User: The target is a TfoX N-terminal domain-containing protein from Actinomycetes.

Target sequence: MAAASAEDLFGELAEELAPQGAERGRMFGMACLKDPGGKAFVGLHGDELVVRLNRDTDEHAAALALPGSHLFDPMGGRPMKDWICLALAQREQWLPLAEAARRMPR

Starting minibinder: SKLTEKEFYKKLFDAAFNVLLAIDTTDEPKKEDADYAKKVLTKENFEELKKLVSKGKFKEFAALLAKIAKKVHKKLNQ

Predicted complex (target, then binder):
């Protein structure tokens, strides 16, 4: 069987979250999902899922501890502290963490 | 005390980038950052920078901001 691409997995994520009001959008020139309030909570950057989790939460610490995780740093040297990039190898964590991001207080 | 051009650029970059990223994700930017960006940047410069961030053109954003910062810094230190 052919391995699912990051784009395919992101599409599946969008379908899973659509009944909860998640809608496709754009942020920083990349595909994202927005909550019913229009706020972006996940995005797709290359082969990684970028999730927004409030710093100083257990969810943030747990996500950042996953193998291959790092803060989103599109400029190089200016990491965005609430945005965590999740490696494709951690794909089983994408939906649970996207759910956490969607529920994150803003 | 007077900031160097590099220090001024870094300060303006921090404020402008934080504000524009927050706007692009529909978050609330920090008041401190918004006030500083509004003080230093013209409306026209801000909109141009905003467009670059929304398209993910971060290299172009940094280059344009450096030009603006140099110009404003020179004016402030005359």
């Amino acid at each position: 069987m052919a391995a699912a691409s990051a784009e395919d997995l992101f599409g599946e994520l969008a379908e899973e979250l659509a009944p909860q009001g998640a809608e496709r959008g754009r942020m920083f020139g990349m595909a994202c999902l927005k909550d019913p309030g229009g706020k972006a909570f996940v995005g797709l950057h290359g082969d990684e899922l970028v999730v927004r989790l409030n710093r100083d939460t257990d969810e943030h610490a747990a996500a950042l501890a996953l193998p291959g995780s790092h803060l989103f740093d599109p400029m190089g040297g200016r990491p965005m502290k609430d945005w965590i990039c999740l490696a494709l190898a951690q794909r089983e964590q994408w939906l649970p963490l996207a759910e956490a991001a969607r529920r994150m207080p803003r | 005390s007077k900031l160097t051009e590099k220090e001024f650029y870094k300060k303006l970059f921090d404020a402008a980038f934080n504000v524009l990223l927050a706007i692009d994700t529909t978050d609330e930017p920090k008041k401190e950052d918004a006030d500083y960006a509004k003080k230093v940047l013209t409306k026209e410069n801000f909109e141009e920078l905003k467009k670059l961030v929304s398209k993910g053109k971060f290299k172009e954003f940094a280059a344009l901001l450096a030009k603006i910062a140099k110009k404003v810094h020179k004016k402030l230190n005359q």

All structures and binding effects here are predicted, not measured, and may be mistaken.

Were the binder to carry Asp14Lys, how would it fare against the starting design?

Expert: Likely worse. Asp14, in the binder's first helix, forms a salt bridge with target Arg78, and the lysine variant has no reliable pose. Like charges probably repel here. The start remains the incumbent.

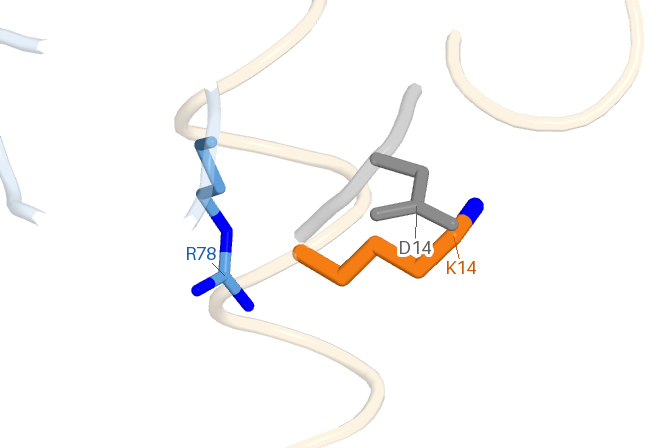
Asp14Lys beside target Arg78, with the old side chain gray, the new one orange and the target blue. Only one of the repeated predictions is pictured each time, with dashes for its possible hydrogen bonds; the text follows the consensus of the predictions, so the two can differ.

User: Does Ser54Thr improve recognition of the target?

Expert: No, predicted recognition worsens. Either residue, in helix 3, makes a backbone-to-backbone hydrogen bond with target Gly29, so the contacts don't explain the loss.

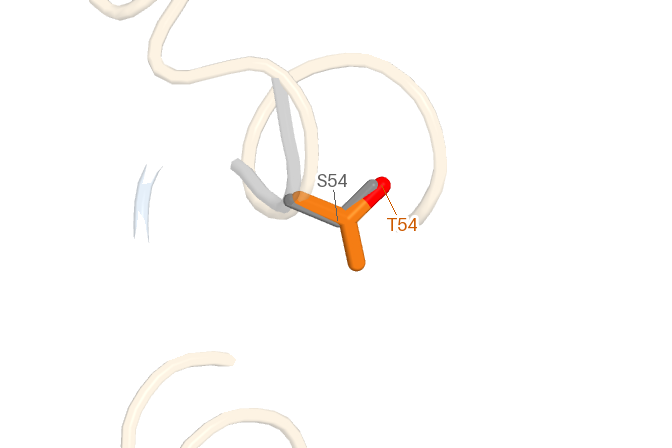
Ser54Thr, with no target residue near enough to draw.

User: Does Asp24Asn retain less affinity than the incumbent?

Expert: No, it is expected to retain about the same. This helix 1 position still rests against target Phe28 but loses its hydrogen bond to that residue's backbone. New contacts, from binder Thr26 to target Ala40 and binder Val53 to Phe28, may compensate. Asp24 stays.

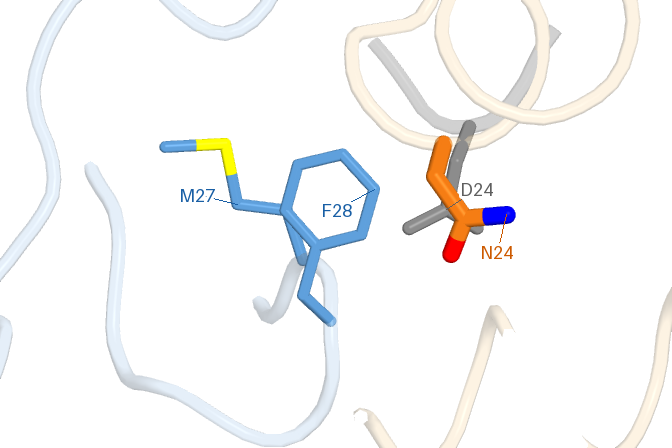
Asp24Asn beside target Met27 and Phe28.

User: Is Asp14Asn with Thr25Phe a tighter or a looser binder?

Expert: Far looser, by prediction, with no dependable pose. In the incumbent, Thr25 lies against target Phe28 and Trp83 and bonds backbone to backbone with Ala40. Phenylalanine may crowd that spot, while Asn14 lacks the charge that pairs with target Arg78. Either could be responsible.

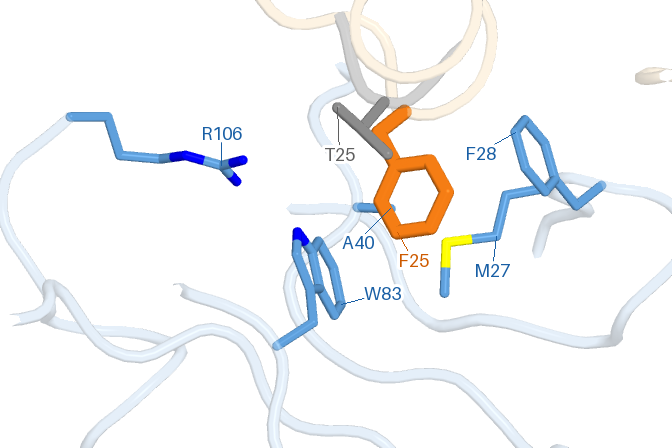
Thr25Phe among target Met27, Phe28, Ala40, Trp83 and Arg106.

User: Should Asp27Trp with Phe58Met be considered a gain-of-binding variant?

Expert: No, it is predicted to lose heavily and cannot be placed with confidence. The binder's loop residue Asp27 forms salt bridges with target Arg52 and Arg106, and its helix 4 Phe58 nestles against target Phe28, Pro74 and Met75. A charge and a ring go together, so their costs can't be separated.

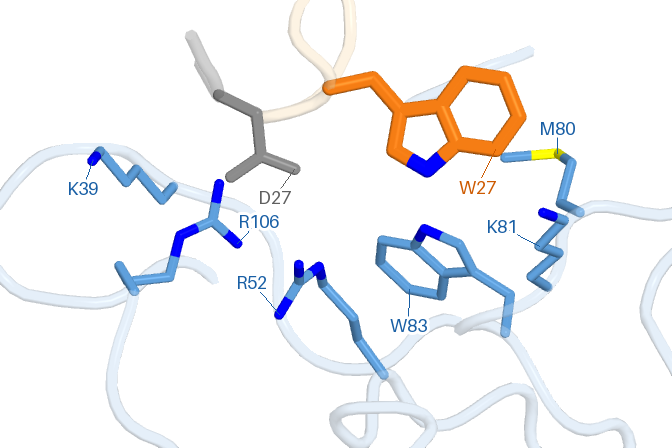
Asp27Trp near target Lys39, Arg52, Trp83 and Arg106.

User: Does Asn45Gln lose affinity?

Expert: No, computed affinity is about preserved. Neither amide makes lasting contact with the target from this helix 3 position, and the incumbent stands.

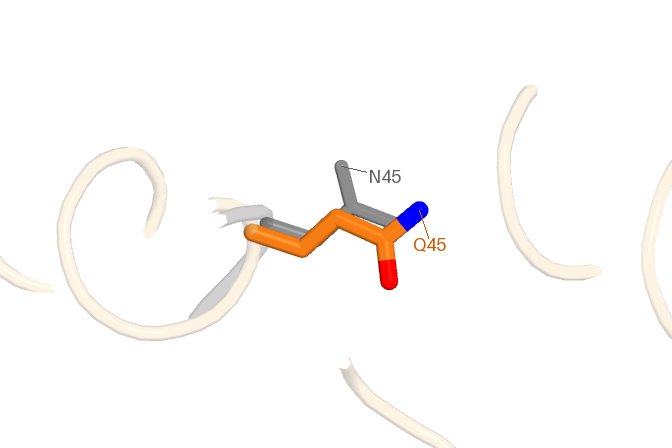
Asn45Gln, with no target residue close enough to show.

User: How would the binder fare with Asp24Tyr and Thr25Glu?

Expert: Likely worse, and its pose is uncertain. Both original residues touch target Phe28, and they hydrogen-bond to the backbone at Phe28 and Ala40, respectively. Larger side chains may fit poorly so near the target's main chain.

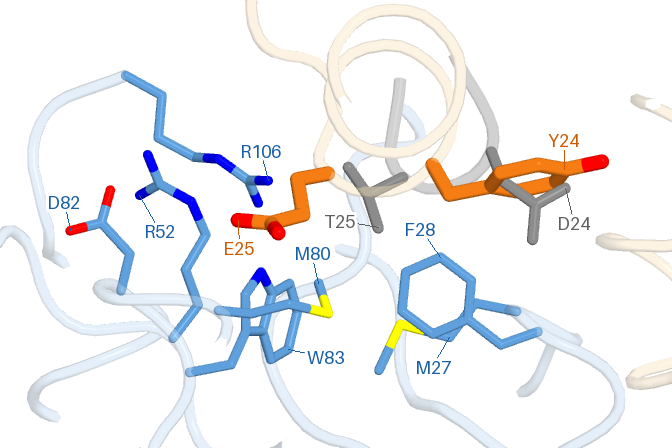
Asp24Tyr and Thr25Glu laid onto the incumbent's pose, near target Met27, Phe28, Arg52 and Trp83.

User: Does Asp14Ala confer improved recognition?

Expert: No, modelled recognition worsens. The salt bridge to target Arg78 disappears. Binder Asp27 switches from target Arg52 to Lys39, and the binder loses packing against Trp83 and Lys39 while gaining some on Met75. Since alanine and lysine both fall short, the negative charge itself probably matters.

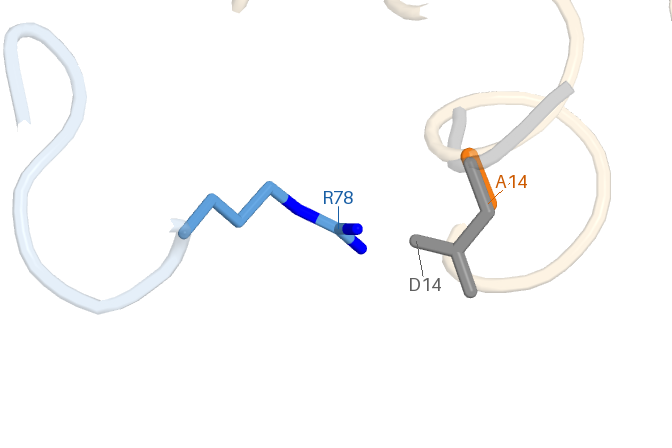
Asp14Ala beside target Arg78.

User: Does Lys10Asp with Leu21Ile retain less affinity than the incumbent?

Expert: No, it is predicted to hold far more, and becomes the incumbent. Both replacements lie in helix 1. Lys10 has no steady partner, whereas Asp10 forms a salt bridge with target Arg78. Ile21 touches target Phe28 and Met80 as leucine does, though its different branching may fit better. Binder Phe17, Thr25 and Phe58 gain packing against target Met80, Ala40 and Phe72, respectively, while binder Thr26 stops leaning on target Lys39. This step alone cannot divide the credit.

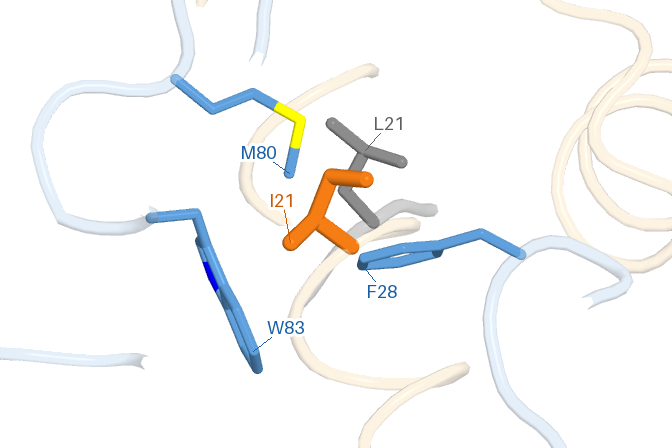
Leu21Ile among target Phe28, Met80 and Trp83.

User: Relative to that incumbent, is Lys55Arg with Phe61Trp tighter or looser?

Expert: Neither; predicted affinity roughly matches. Either side chain at binder position 55 only grazes target Phe28 and Gly29. Trp61, in helix 4, meets target Met75 more fully, but binder Phe58 loses target Phe72, perhaps cancelling the benefit. Neither replacement is kept.

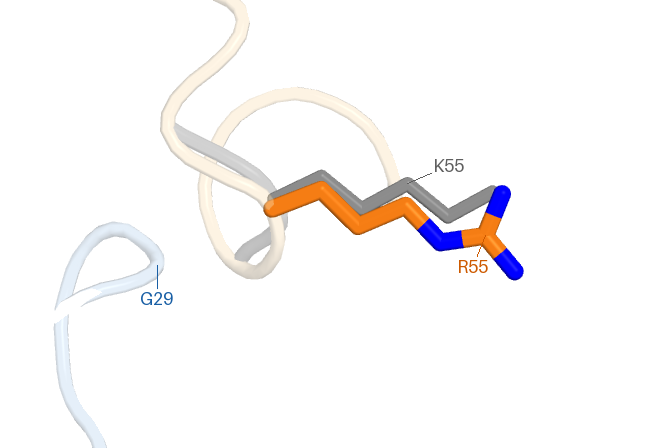
Lys55Arg beside target Gly29.

User: Is Val53Tyr a gain-of-binding variant?

Expert: No, computed binding drops sharply, and no trustworthy pose emerges. Val53, in helix 3, just brushes target Phe28 and Gly29, and there may be no room for a large ring beside that loop.

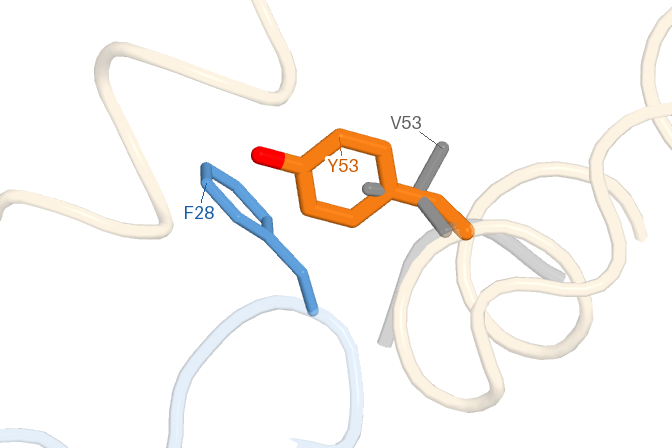
Val53Tyr laid onto the incumbent's pose, beside target Phe28.

User: Does Ile21Tyr with Phe58Met lose affinity?

Expert: Yes, a large loss is predicted. Tyr21 keeps target Phe28 but trades Met80 for Trp83. Met58 keeps target Pro74 and Met75 but gives up Phe28 and Phe72. Binder Thr25 also leaves Phe28 and Trp83, although binder Val53 gains Phe28. The pair seems to disturb the hydrophobic fit around that target ring.

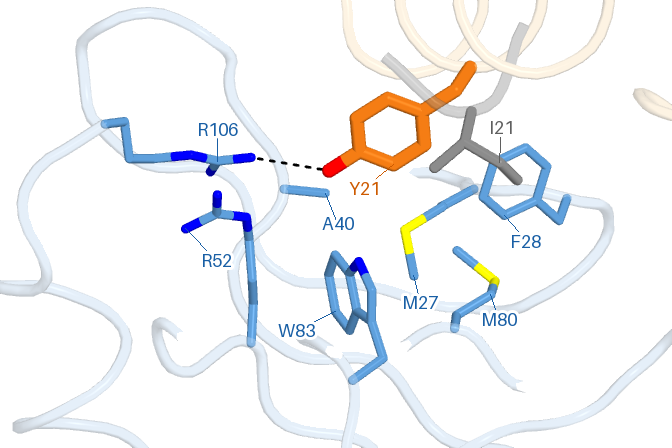
Ile21Tyr among target residues including Phe28, Met80 and Trp83.

User: Were the binder to carry Ser54Ile, how would it fare?

Expert: Likely far worse. The backbone bond to target Gly29 survives, so the contacts again offer no explanation. Threonine and isoleucine both branch at the beta carbon, which this part of helix 3 may tolerate poorly.

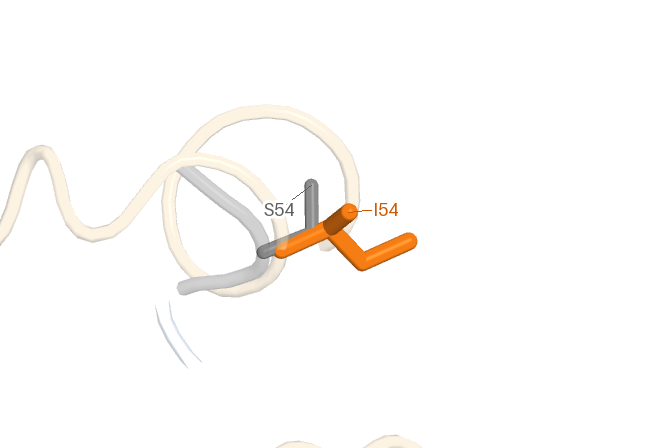
Ser54Ile, with no target residue within drawing distance.

User: Does Thr26Gly improve recognition?

Expert: Yes, predicted recognition improves, and Gly26 joins Asp10 and Ile21 in the incumbent. This loop position keeps its backbone hydrogen bond to target Lys39 but loses its packing and hydrogen bond with Gly38, and binder Thr25 loses its packing against target Ala40. Lost contacts don't explain a gain; glycine's flexibility may let the loop settle with less strain.

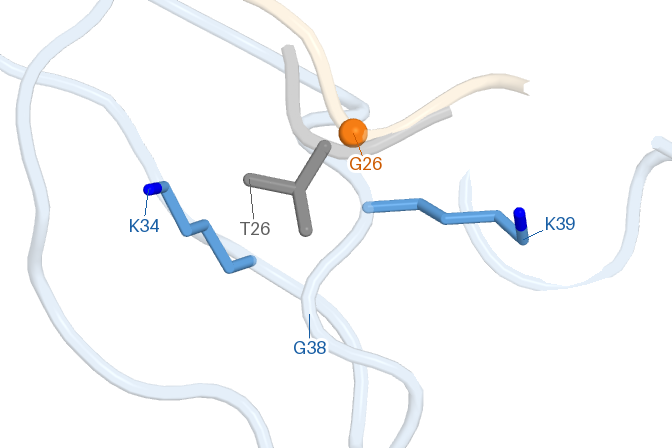
Thr26Gly beside target Lys34, Gly38 and Lys39.

User: Does Asp24Met with Phe61Pro retain less affinity?

Expert: Yes, it is expected to retain less. Met24 touches target Phe28 without the hydrogen bond, and Pro61 loses a faint contact with target Met75. Binder Gly56 also loses its backbone bond to Phe28, and binder Phe17 leaves target Met80. Proline may distort helix 4, but either replacement could contribute.

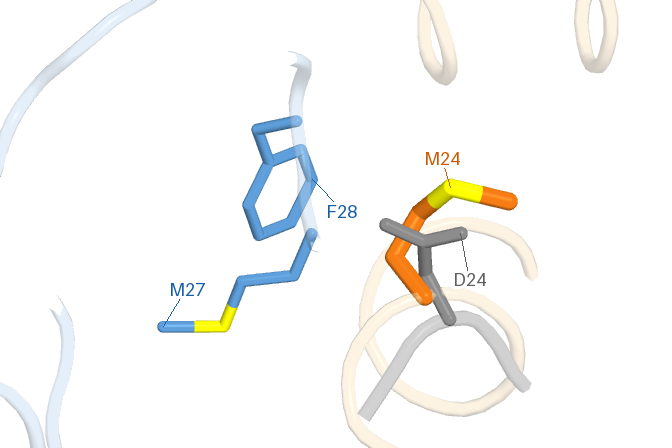
Asp24Met beside target Met27 and Phe28.

User: Is Asp27Phe a tighter or a looser binder?

Expert: Neither; modelled affinity is similar. The salt bridge to target Arg106 gives way to packing against Lys39, Arg52 and Arg106, whose long side chains can plausibly cradle a ring. Binder Thr25 gains target Met27, while binder Gly26 loses its bond to Lys39. Asp27 stays.

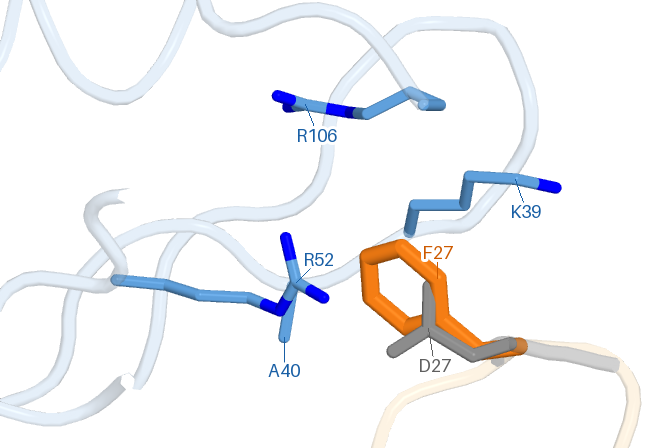
Asp27Phe among target Lys39, Ala40, Arg52 and Arg106.

User: Should Thr25Leu count as a gain of binding?

Expert: No, the predicted effect is neutral. Leucine keeps the contacts with target Phe28, Trp83 and Ala40 and adds Met27. Possibly offsetting this, binder Asp10 loses target Arg78, and binder Phe17 and Ile21 lose target Met80. Thr25 stays.

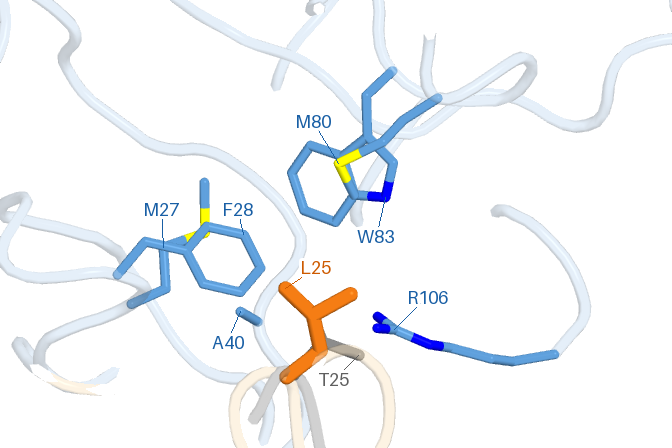
Thr25Leu among target residues including Met27, Phe28, Ala40 and Trp83.

User: Does Asp10Tyr lose affinity?

Expert: No, computed affinity is about preserved, although the salt bridge to target Arg78 goes and binder Phe17 leaves target Met80. That bridge appears dispensable, hinting that Ile21 matters more in their shared step. The incumbent keeps Asp10.

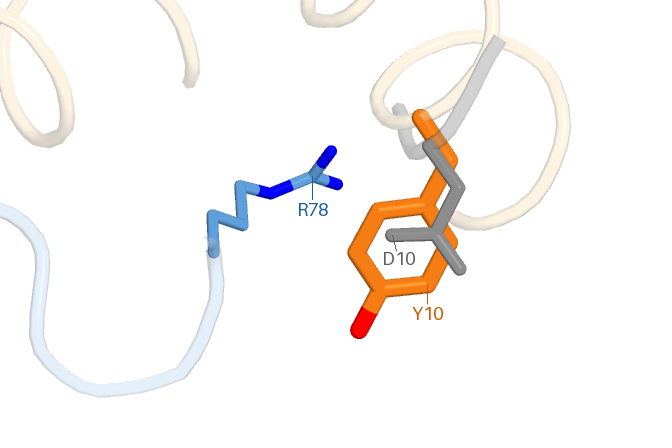
Asp10Tyr beside target Arg78.

User: How would the binder fare with Asp24Met and Gly26Thr?

Expert: Likely far worse. Met24 again touches target Phe28 without bonding to its backbone, while Thr26 regains its bond to target Gly38 and keeps the one to Lys39. Undoing the favorable glycine probably accounts for part of the loss, and methionine may add to it.

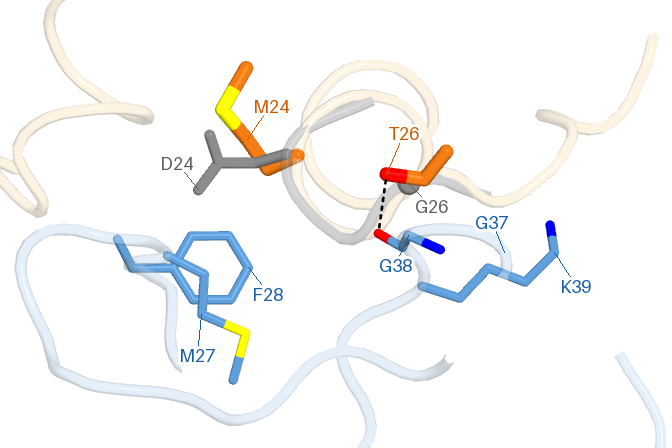
Asp24Met and Gly26Thr near target Met27, Phe28, Gly37, Gly38 and Lys39.

User: Which design comes out best?

Expert: The one carrying Lys10Asp, Leu21Ile and Thr26Gly, which is predicted to bind far better than the start, with a confidently modelled interface.

Its sequence: SKLTEKEFYDKLFDAAFNVLIAIDTGDEPKKEDADYAKKVLTKENFEELKKLVSKGKFKEFAALLAKIAKKVHKKLNQ

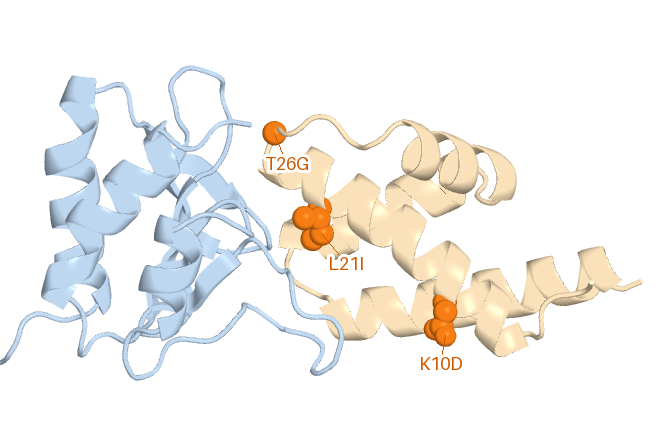
The final complex, with the target pale blue, the binder pale orange and side chains that differ from the start as orange spheres.

User: What does this target want from a binder?

Expert: The predictions favor a close hydrophobic fit around target Phe28, Met75 and Met80, supplied by binder Ile21 and Phe58 along with the untested Phe13 and Phe17. They also favor an acid at binder position 14, facing target Arg78, while one at 10 seems optional.

Along the binder, aspartate or asparagine suits position 24, threonine or leucine 25, glycine 26, and aspartate or phenylalanine 27. Binder Ser54 and Gly56 hold target Gly29 and Phe28 through backbone hydrogen bonds.

The predictions disfavor removing the acid at 14, beta branching at 54 and tyrosine at 53. Aromatics at 21, 24 or 25, glutamate at 25, tryptophan at 27, methionine at 24 or 58, and proline at 61 appear only in losing pairs, so the case against each is less certain.